Fitting a nanobody to a hydrophobic patch with an acidic rim

How can a binder cover a hydrophobic patch without paying to bury the charges beside it? A DUF6193 family natural product biosynthesis protein poses this problem at a site where nonpolar helix and strand residues lie close to glutamates and aspartates.

The target sequence is: MRPDAGPNPATEPPAPEPPTTEPPAPERPDFRAALARGPEAAVEAAWQLKMLNWGERHRERGGDPASPLAGLLRLLRAAHAEPRLRRLMPGTSHFSLWFSLSTTYPSVAAGPTITEPLRGGGYLVRFRTDEDPVPAATAEEAVALIVASLPADLGEVFNHPVEQGR

The starting nanobody is: EVQLQASGGGLVQAGGSLRLSCAASGSVDSPLYMAWYRQSPGKERELVAKSIGDYIPQADSVKGRFTISNDAAKNTVDLQMNSLKPEDTAVYYCNAFILYESGGYSSFLRVWGQGTQVTVSS

All structures and binding effects here are computed, and only experiments could confirm them. Numbering is sequential along each chain, not by an antibody scheme. Residues mentioned with numbers of 112 or higher belong to the target, and the rest to the binder.

At the start, the binder's CDR1 and CDR2 meet a target helix, with Lys50 forming a salt bridge to Glu141. CDR3 rests on the strand residues Phe127 and Val134, and its Arg110 pairs with Asp132. Each variant is compared with the baseline, the best design so far.

The first variant is I52T+S107I. Ile52 in CDR2 lies against the target's Ala144 and Leu145, while Ser107 in CDR3 makes no lasting contact. The variant is a poorer predicted binder, with no reliable binding pose. Threonine puts a hydroxyl against nonpolar side chains, a plausible cost, though the change at 107 may contribute.

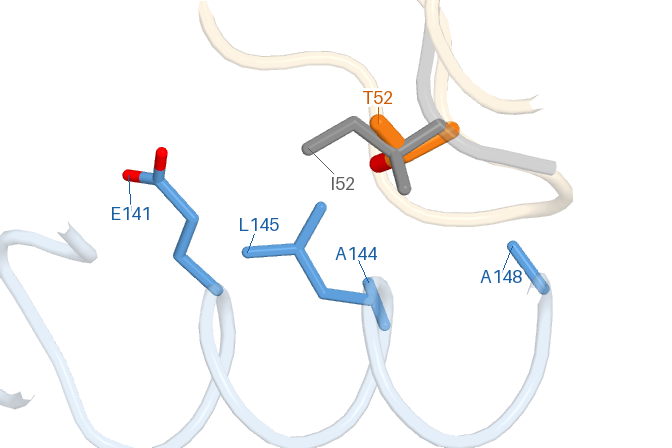
I52T is overlaid on the baseline pose near Ala144 and Leu145, with the old side chain gray, the new one orange and target residues blue. The close-ups each come from a single predicted structure, whose polar contacts are dashed; the description keeps to bonds found in a majority of the models.

Y55L+F108Y alters two rings: Tyr55 in CDR2 covers Glu140, Glu141 and Ala144, and Phe108 in CDR3 touches Phe127. This too is a poorer predicted binder, and its placement is uncertain. Leucine may be unable to replace a flat ring lying across the glutamates' methylene groups.

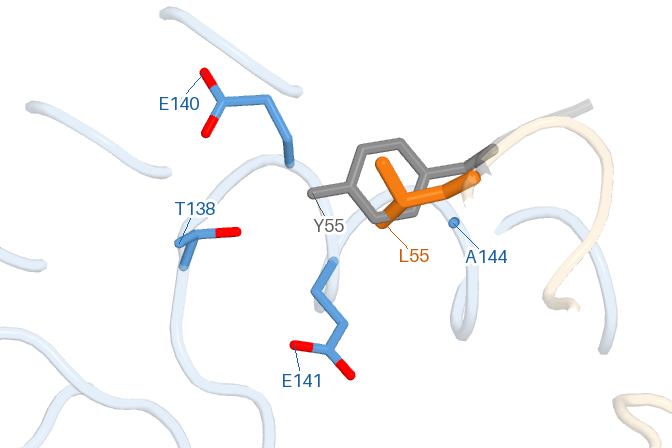
Y55L is shown with Glu140, Glu141 and Ala144.

I52R+Y55D+F97G changes both of those CDR2 helix contacts along with Phe97, which packs from CDR3 against Phe127 and Val134. The result is a poorer predicted binder that finds no convincing pose. Each change is suspect: arginine brings charge to a nonpolar spot, aspartate faces two glutamates, and glycine removes a ring altogether.

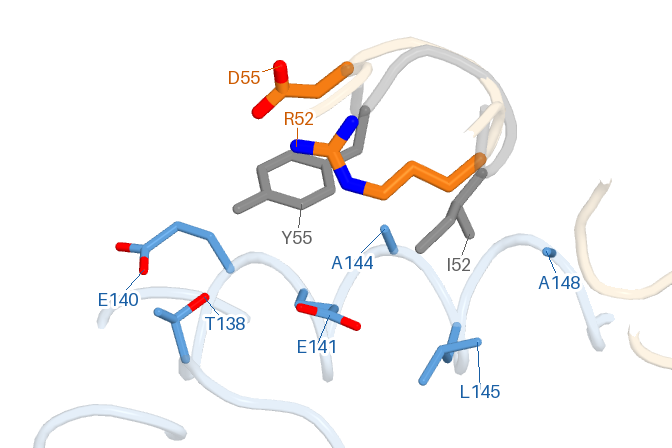
Y55D and I52R are overlaid on the baseline pose by Glu140, Glu141, Ala144 and Leu145.

I52V+F97Y+S107Y trims the isoleucine on Ala144 and Leu145, adds a hydroxyl to the ring on Phe127 and Val134, and enlarges the noncontacting Ser107. It is a poorer predicted binder, again without a dependable pose. Even conservative changes may disturb close packing, but the three effects cannot be separated.

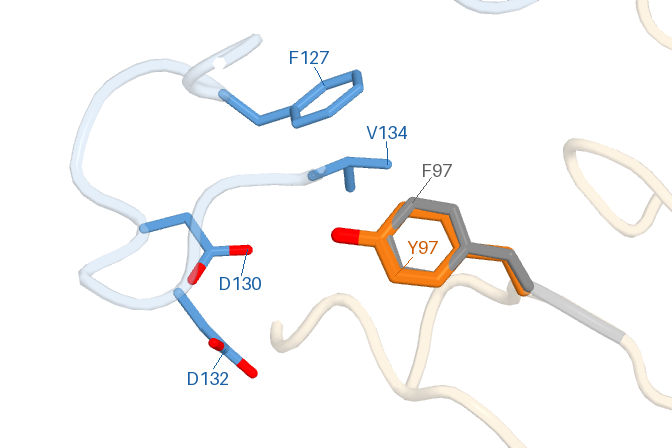
F97Y is overlaid on the baseline pose beside Phe127 and Val134.

In L32I+I56K, the CDR1 residue Leu32 starts out against Phe127, Ala148 and Ser149, whereas Ile56 in CDR2 has no regular partner. The pair gives a far better predicted binder and becomes the baseline. Ile32 touches the same three residues and Lys56 has no steady contact, so their contacts do not explain the gain. Isoleucine's branching might steady the loop, or lysine might suit the acidic surroundings.

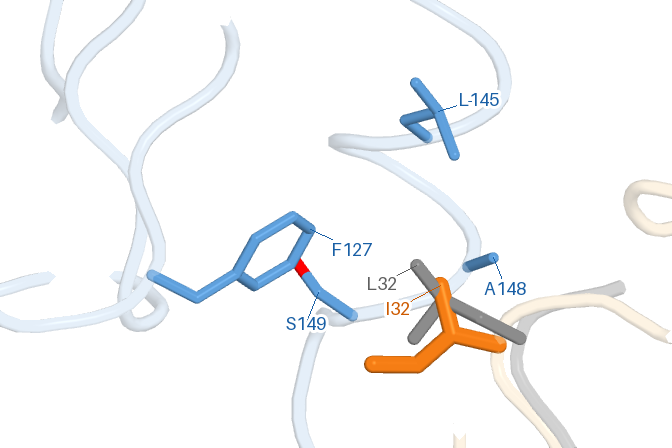
L32I is shown with Phe127, Ala148 and Ser149.

I32V+Y33W+Y55S follows. Ile32 holds the contacts just described, its neighbor Tyr33 rests on Leu145, and Tyr55 now hydrogen-bonds to Thr138 as well as covering the helix. This variant is a far poorer predicted binder and cannot be placed with confidence. Valine and serine probably give up packing, while tryptophan may be too large.

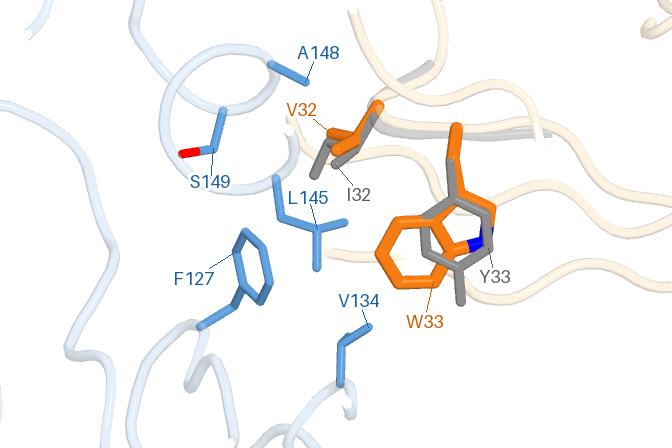
I32V and Y33W are overlaid on the baseline pose near Phe127, Leu145, Ala148 and Ser149.

S30Q+Y55F+F108Y lengthens Ser30, a CDR1 residue with no stable contact, and alters Tyr55, on Thr138 and the helix, and Phe108, now on Pro112 and Phe127. A better predicted binder results, and all three changes carry forward. Gln30 hydrogen-bonds to the backbone of Ala148 and Leu150. Phe55 gives up the Thr138 bond but keeps its helix packing, and Tyr108 adds contact with Asp130. The new contacts could account for the gain. Since Tyr108 is acceptable here, Y55L looks the likelier culprit in the earlier pairing.

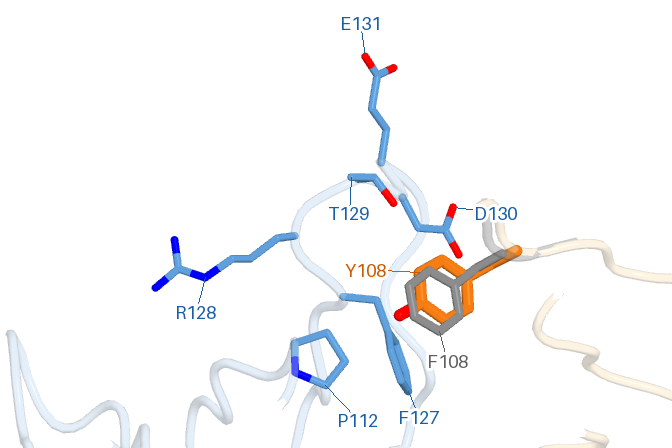
F108Y is shown with Pro112, Phe127 and Asp130.

I32T+I52A+F55N replaces three helix contacts: Ile32 on Ala148 and Ser149, Ile52 on Glu141, Ala144 and Leu145, and Phe55 on Glu140, Glu141 and Ala144. The outcome is a far poorer predicted binder with no trustworthy pose. Smaller or more polar side chains probably leave too little hydrophobic surface to grip the helix.

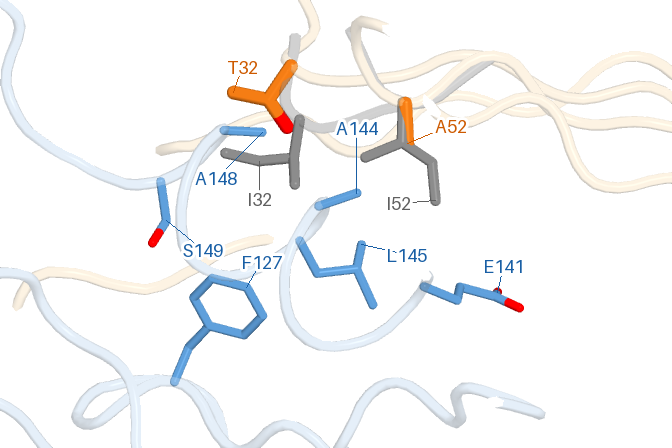
I32T and I52A are overlaid on the baseline pose by Ala144, Leu145, Ala148 and Ser149.

I52Y+F97Y puts tyrosine in place of both Ile52, on the helix, and Phe97, on Phe127 and Val134. The variant is a far poorer predicted binder whose pose is unresolved. A ring may crowd position 52, and a hydroxyl may be unwelcome at 97.

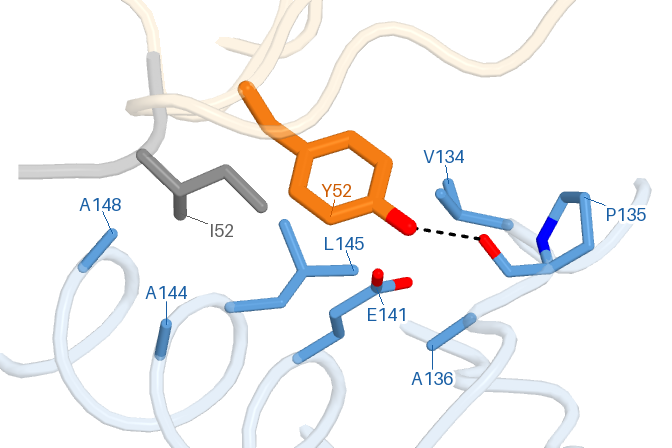
I52Y is shown with Glu141, Ala144 and Leu145.

F55L+R110D changes the ring over Glu140, Glu141 and Ala144, and also Arg110, which in this baseline forms a salt bridge with Asp130 and a hydrogen bond to the Asp132 backbone. It is a far poorer predicted binder, and no clear pose emerges. Besides the lost ring, an aspartate among the target's aspartates would be expected to turn attraction into repulsion.

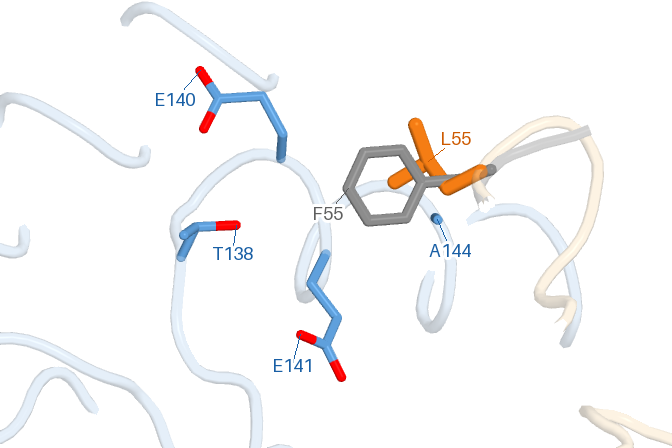
F55L is overlaid on the baseline pose near Glu140, Glu141 and Ala144.

F97Y+Y108R concerns two CDR3 rings that share Phe127, with Phe97 also touching Val134 and Tyr108 also touching Pro112 and Asp130. Together the changes make a far poorer predicted binder. Tyr97 keeps its packing and gains a hydrogen bond to Glu131, but Arg108 retains only Phe127, and Gln30 loses both backbone bonds. The loss in CDR1 suggests that the whole binder shifts, at a cost that one new hydrogen bond does not repay.

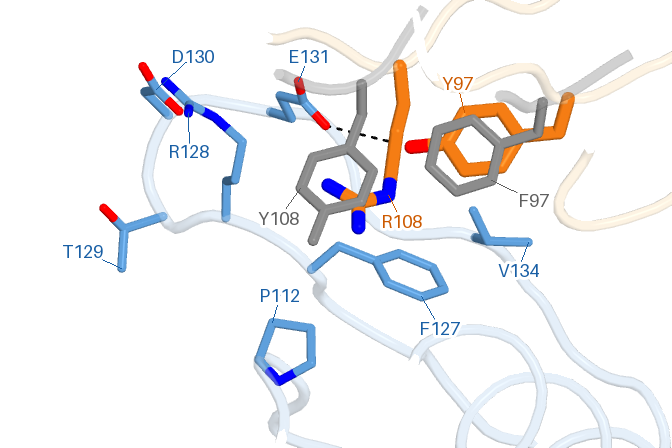
Y108R and F97Y are shown with Pro112, Phe127, Asp130, Glu131 and Val134.

F55N+F97M replaces the ring on Glu140, Glu141 and Ala144 and the ring on Phe127 and Val134. This is a far poorer predicted binder. Asn55 reaches only Ala144, and Met97 only Phe127. Lys50 and Tyr108 gain hydrogen bonds to the backbone of Pro135 and Ser149, respectively, while Gln30 loses its pair. Broad rings apparently span surface that these replacements cannot.

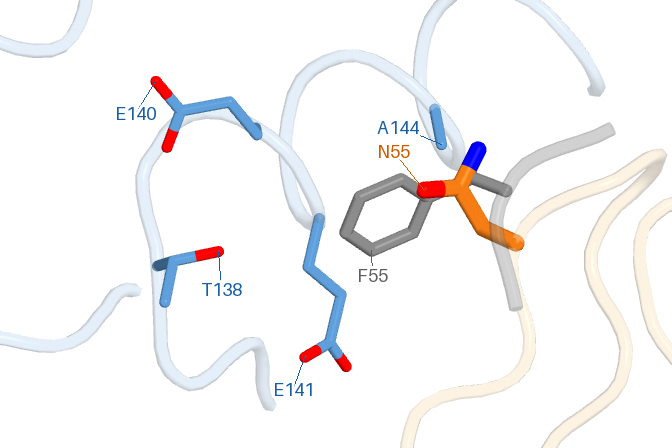
F55N is shown with Glu140, Glu141 and Ala144.

Q30K+Y108F+R110D alters Gln30, bonded to the backbone of Ala148 and Leu150, Tyr108, on Pro112, Phe127 and Asp130, and Arg110, bound to Asp130 and Asp132. Here again is a far poorer predicted binder. Neither Lys30 nor Asp110 holds a contact. Phe108 exchanges Asp130 for Arg128, to which the binder's Ser106 backbone also bonds. Losing polar anchors in two loops is the likely cause.

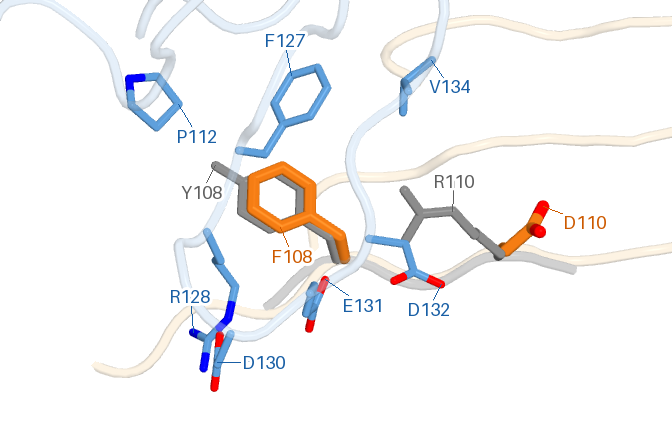
Y108F and R110D are shown with Phe127, Arg128, Asp130 and Asp132.

D29L+P57L changes Asp29 in CDR1, which has no persistent contact, and Pro57 in CDR2, which just grazes Glu141. The variant is a better predicted binder and takes over as the baseline. Leu57 packs against Glu141, while Leu29 stays out of steady contact. The added packing may help, as may removing a negative charge near an acidic site.

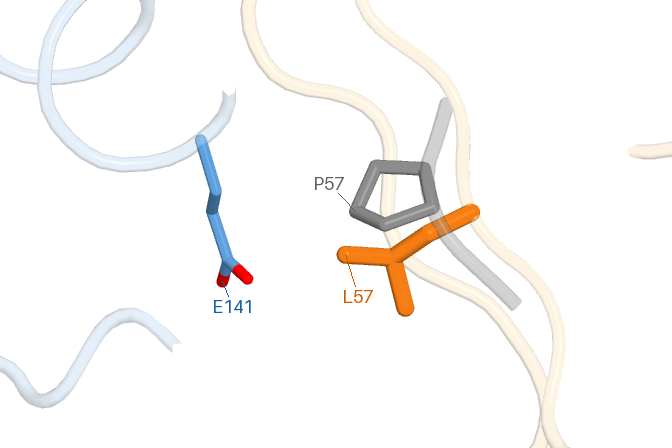
P57L is shown with Glu141.

Y33W+L57Y enlarges Tyr33, now only brushing Val134 and Leu145, and Leu57, on Glu141. It proves a far poorer predicted binder, lacking a credible pose. Both variants containing Trp33 have now fared this way, which suggests limited room there, although Tyr57 could also clash.

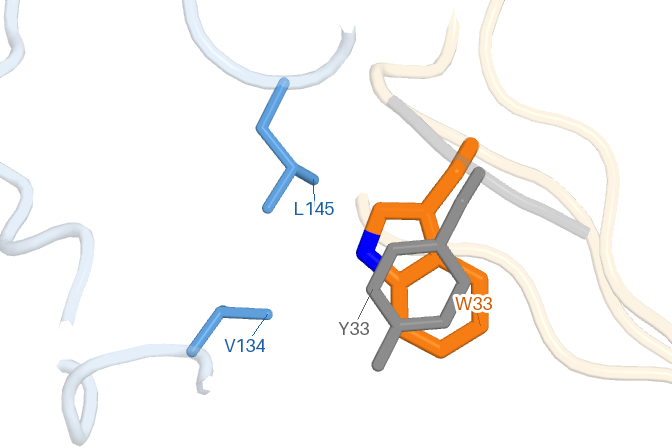
Y33W is shown with Val134 and Leu145.

I52H+L57R replaces two residues that touch Glu141, with Ile52 also covering Ala144 and Leu145. The variant is a far poorer predicted binder, and its position on the target is undetermined. Arginine might seem a natural partner for glutamate, but any benefit is perhaps outweighed by a polar ring disrupting the fit at 52.

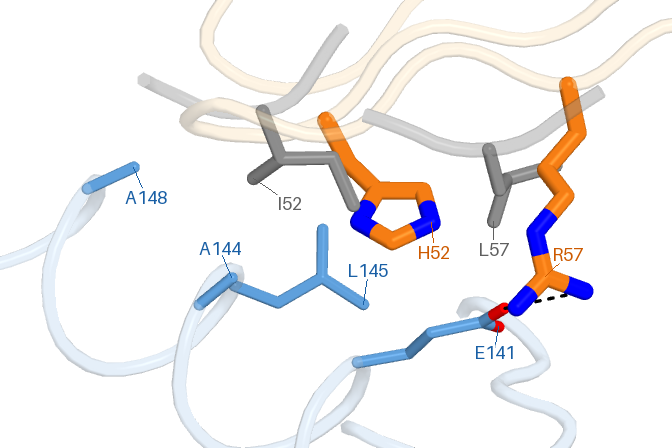
I52H and L57R are shown with Glu141, Ala144 and Leu145.

Y33F+L57I removes the hydroxyl from the ring that brushes Val134 and Leu145, and reshapes the leucine on Glu141. It is about as good a predicted binder as the baseline, which stays in place. Both new residues keep the old contacts, suggesting that neither the hydroxyl nor the exact branching matters much.

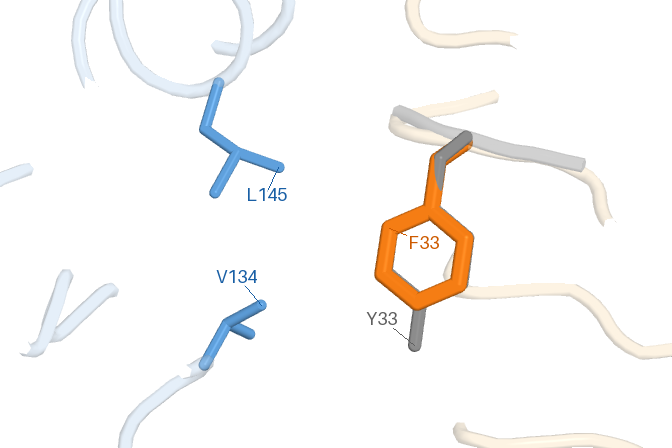
Y33F is shown with Val134 and Leu145.

The best design overall therefore carries D29L+S30Q+L32I+Y55F+I56K+P57L+F108Y. It is a far better predicted binder than the starting nanobody, with a confidently modelled interface.

Its sequence is: EVQLQASGGGLVQAGGSLRLSCAASGSVLQPIYMAWYRQSPGKERELVAKSIGDFKLQADSVKGRFTISNDAAKNTVDLQMNSLKPEDTAVYYCNAFILYESGGYSSYLRVWGQGTQVTVSS

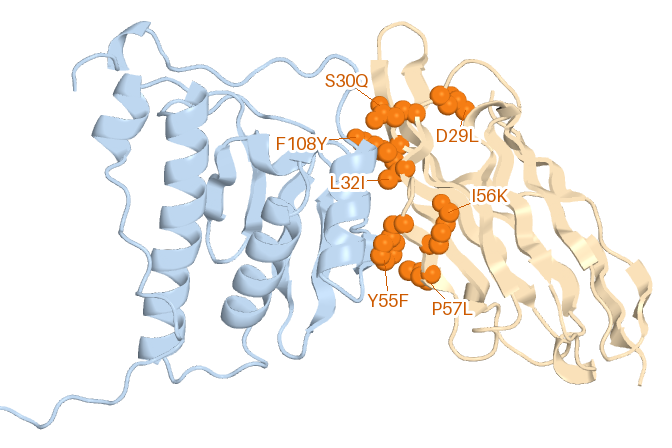
The final complex is shown with the target pale blue, the binder pale orange and the side chains that differ from the start as orange spheres.

What does this target want? Since every variant combines changes, the preferences at single positions are inferences. Along the target helix, the predictions favor hydrophobic coverage: isoleucine at binder position 32 against Ala148, Ser149 and nearby Phe127, isoleucine at 52 against Ala144 and Leu145, an aromatic ring at 55 across Glu140 and Glu141, and leucine or isoleucine at 57. Over Phe127, they favor phenylalanine at 97 and a ring at 108, tyrosine in the best design. Position 33 accepts tyrosine or phenylalanine.

Around this core, the predictions favor Gln30 bonding to the backbone of Ala148 and Leu150, Lys50, which is never varied, pairing with Glu141, and Arg110 engaging Asp130 and Asp132. Lys56 and Leu29 accompany gains without steady contacts of their own. The predictions disfavor aspartate at 55 or 110, tryptophan at 33, nonaromatic residues at 55, and every replacement tried at 52 and 97, whether smaller, larger or more polar.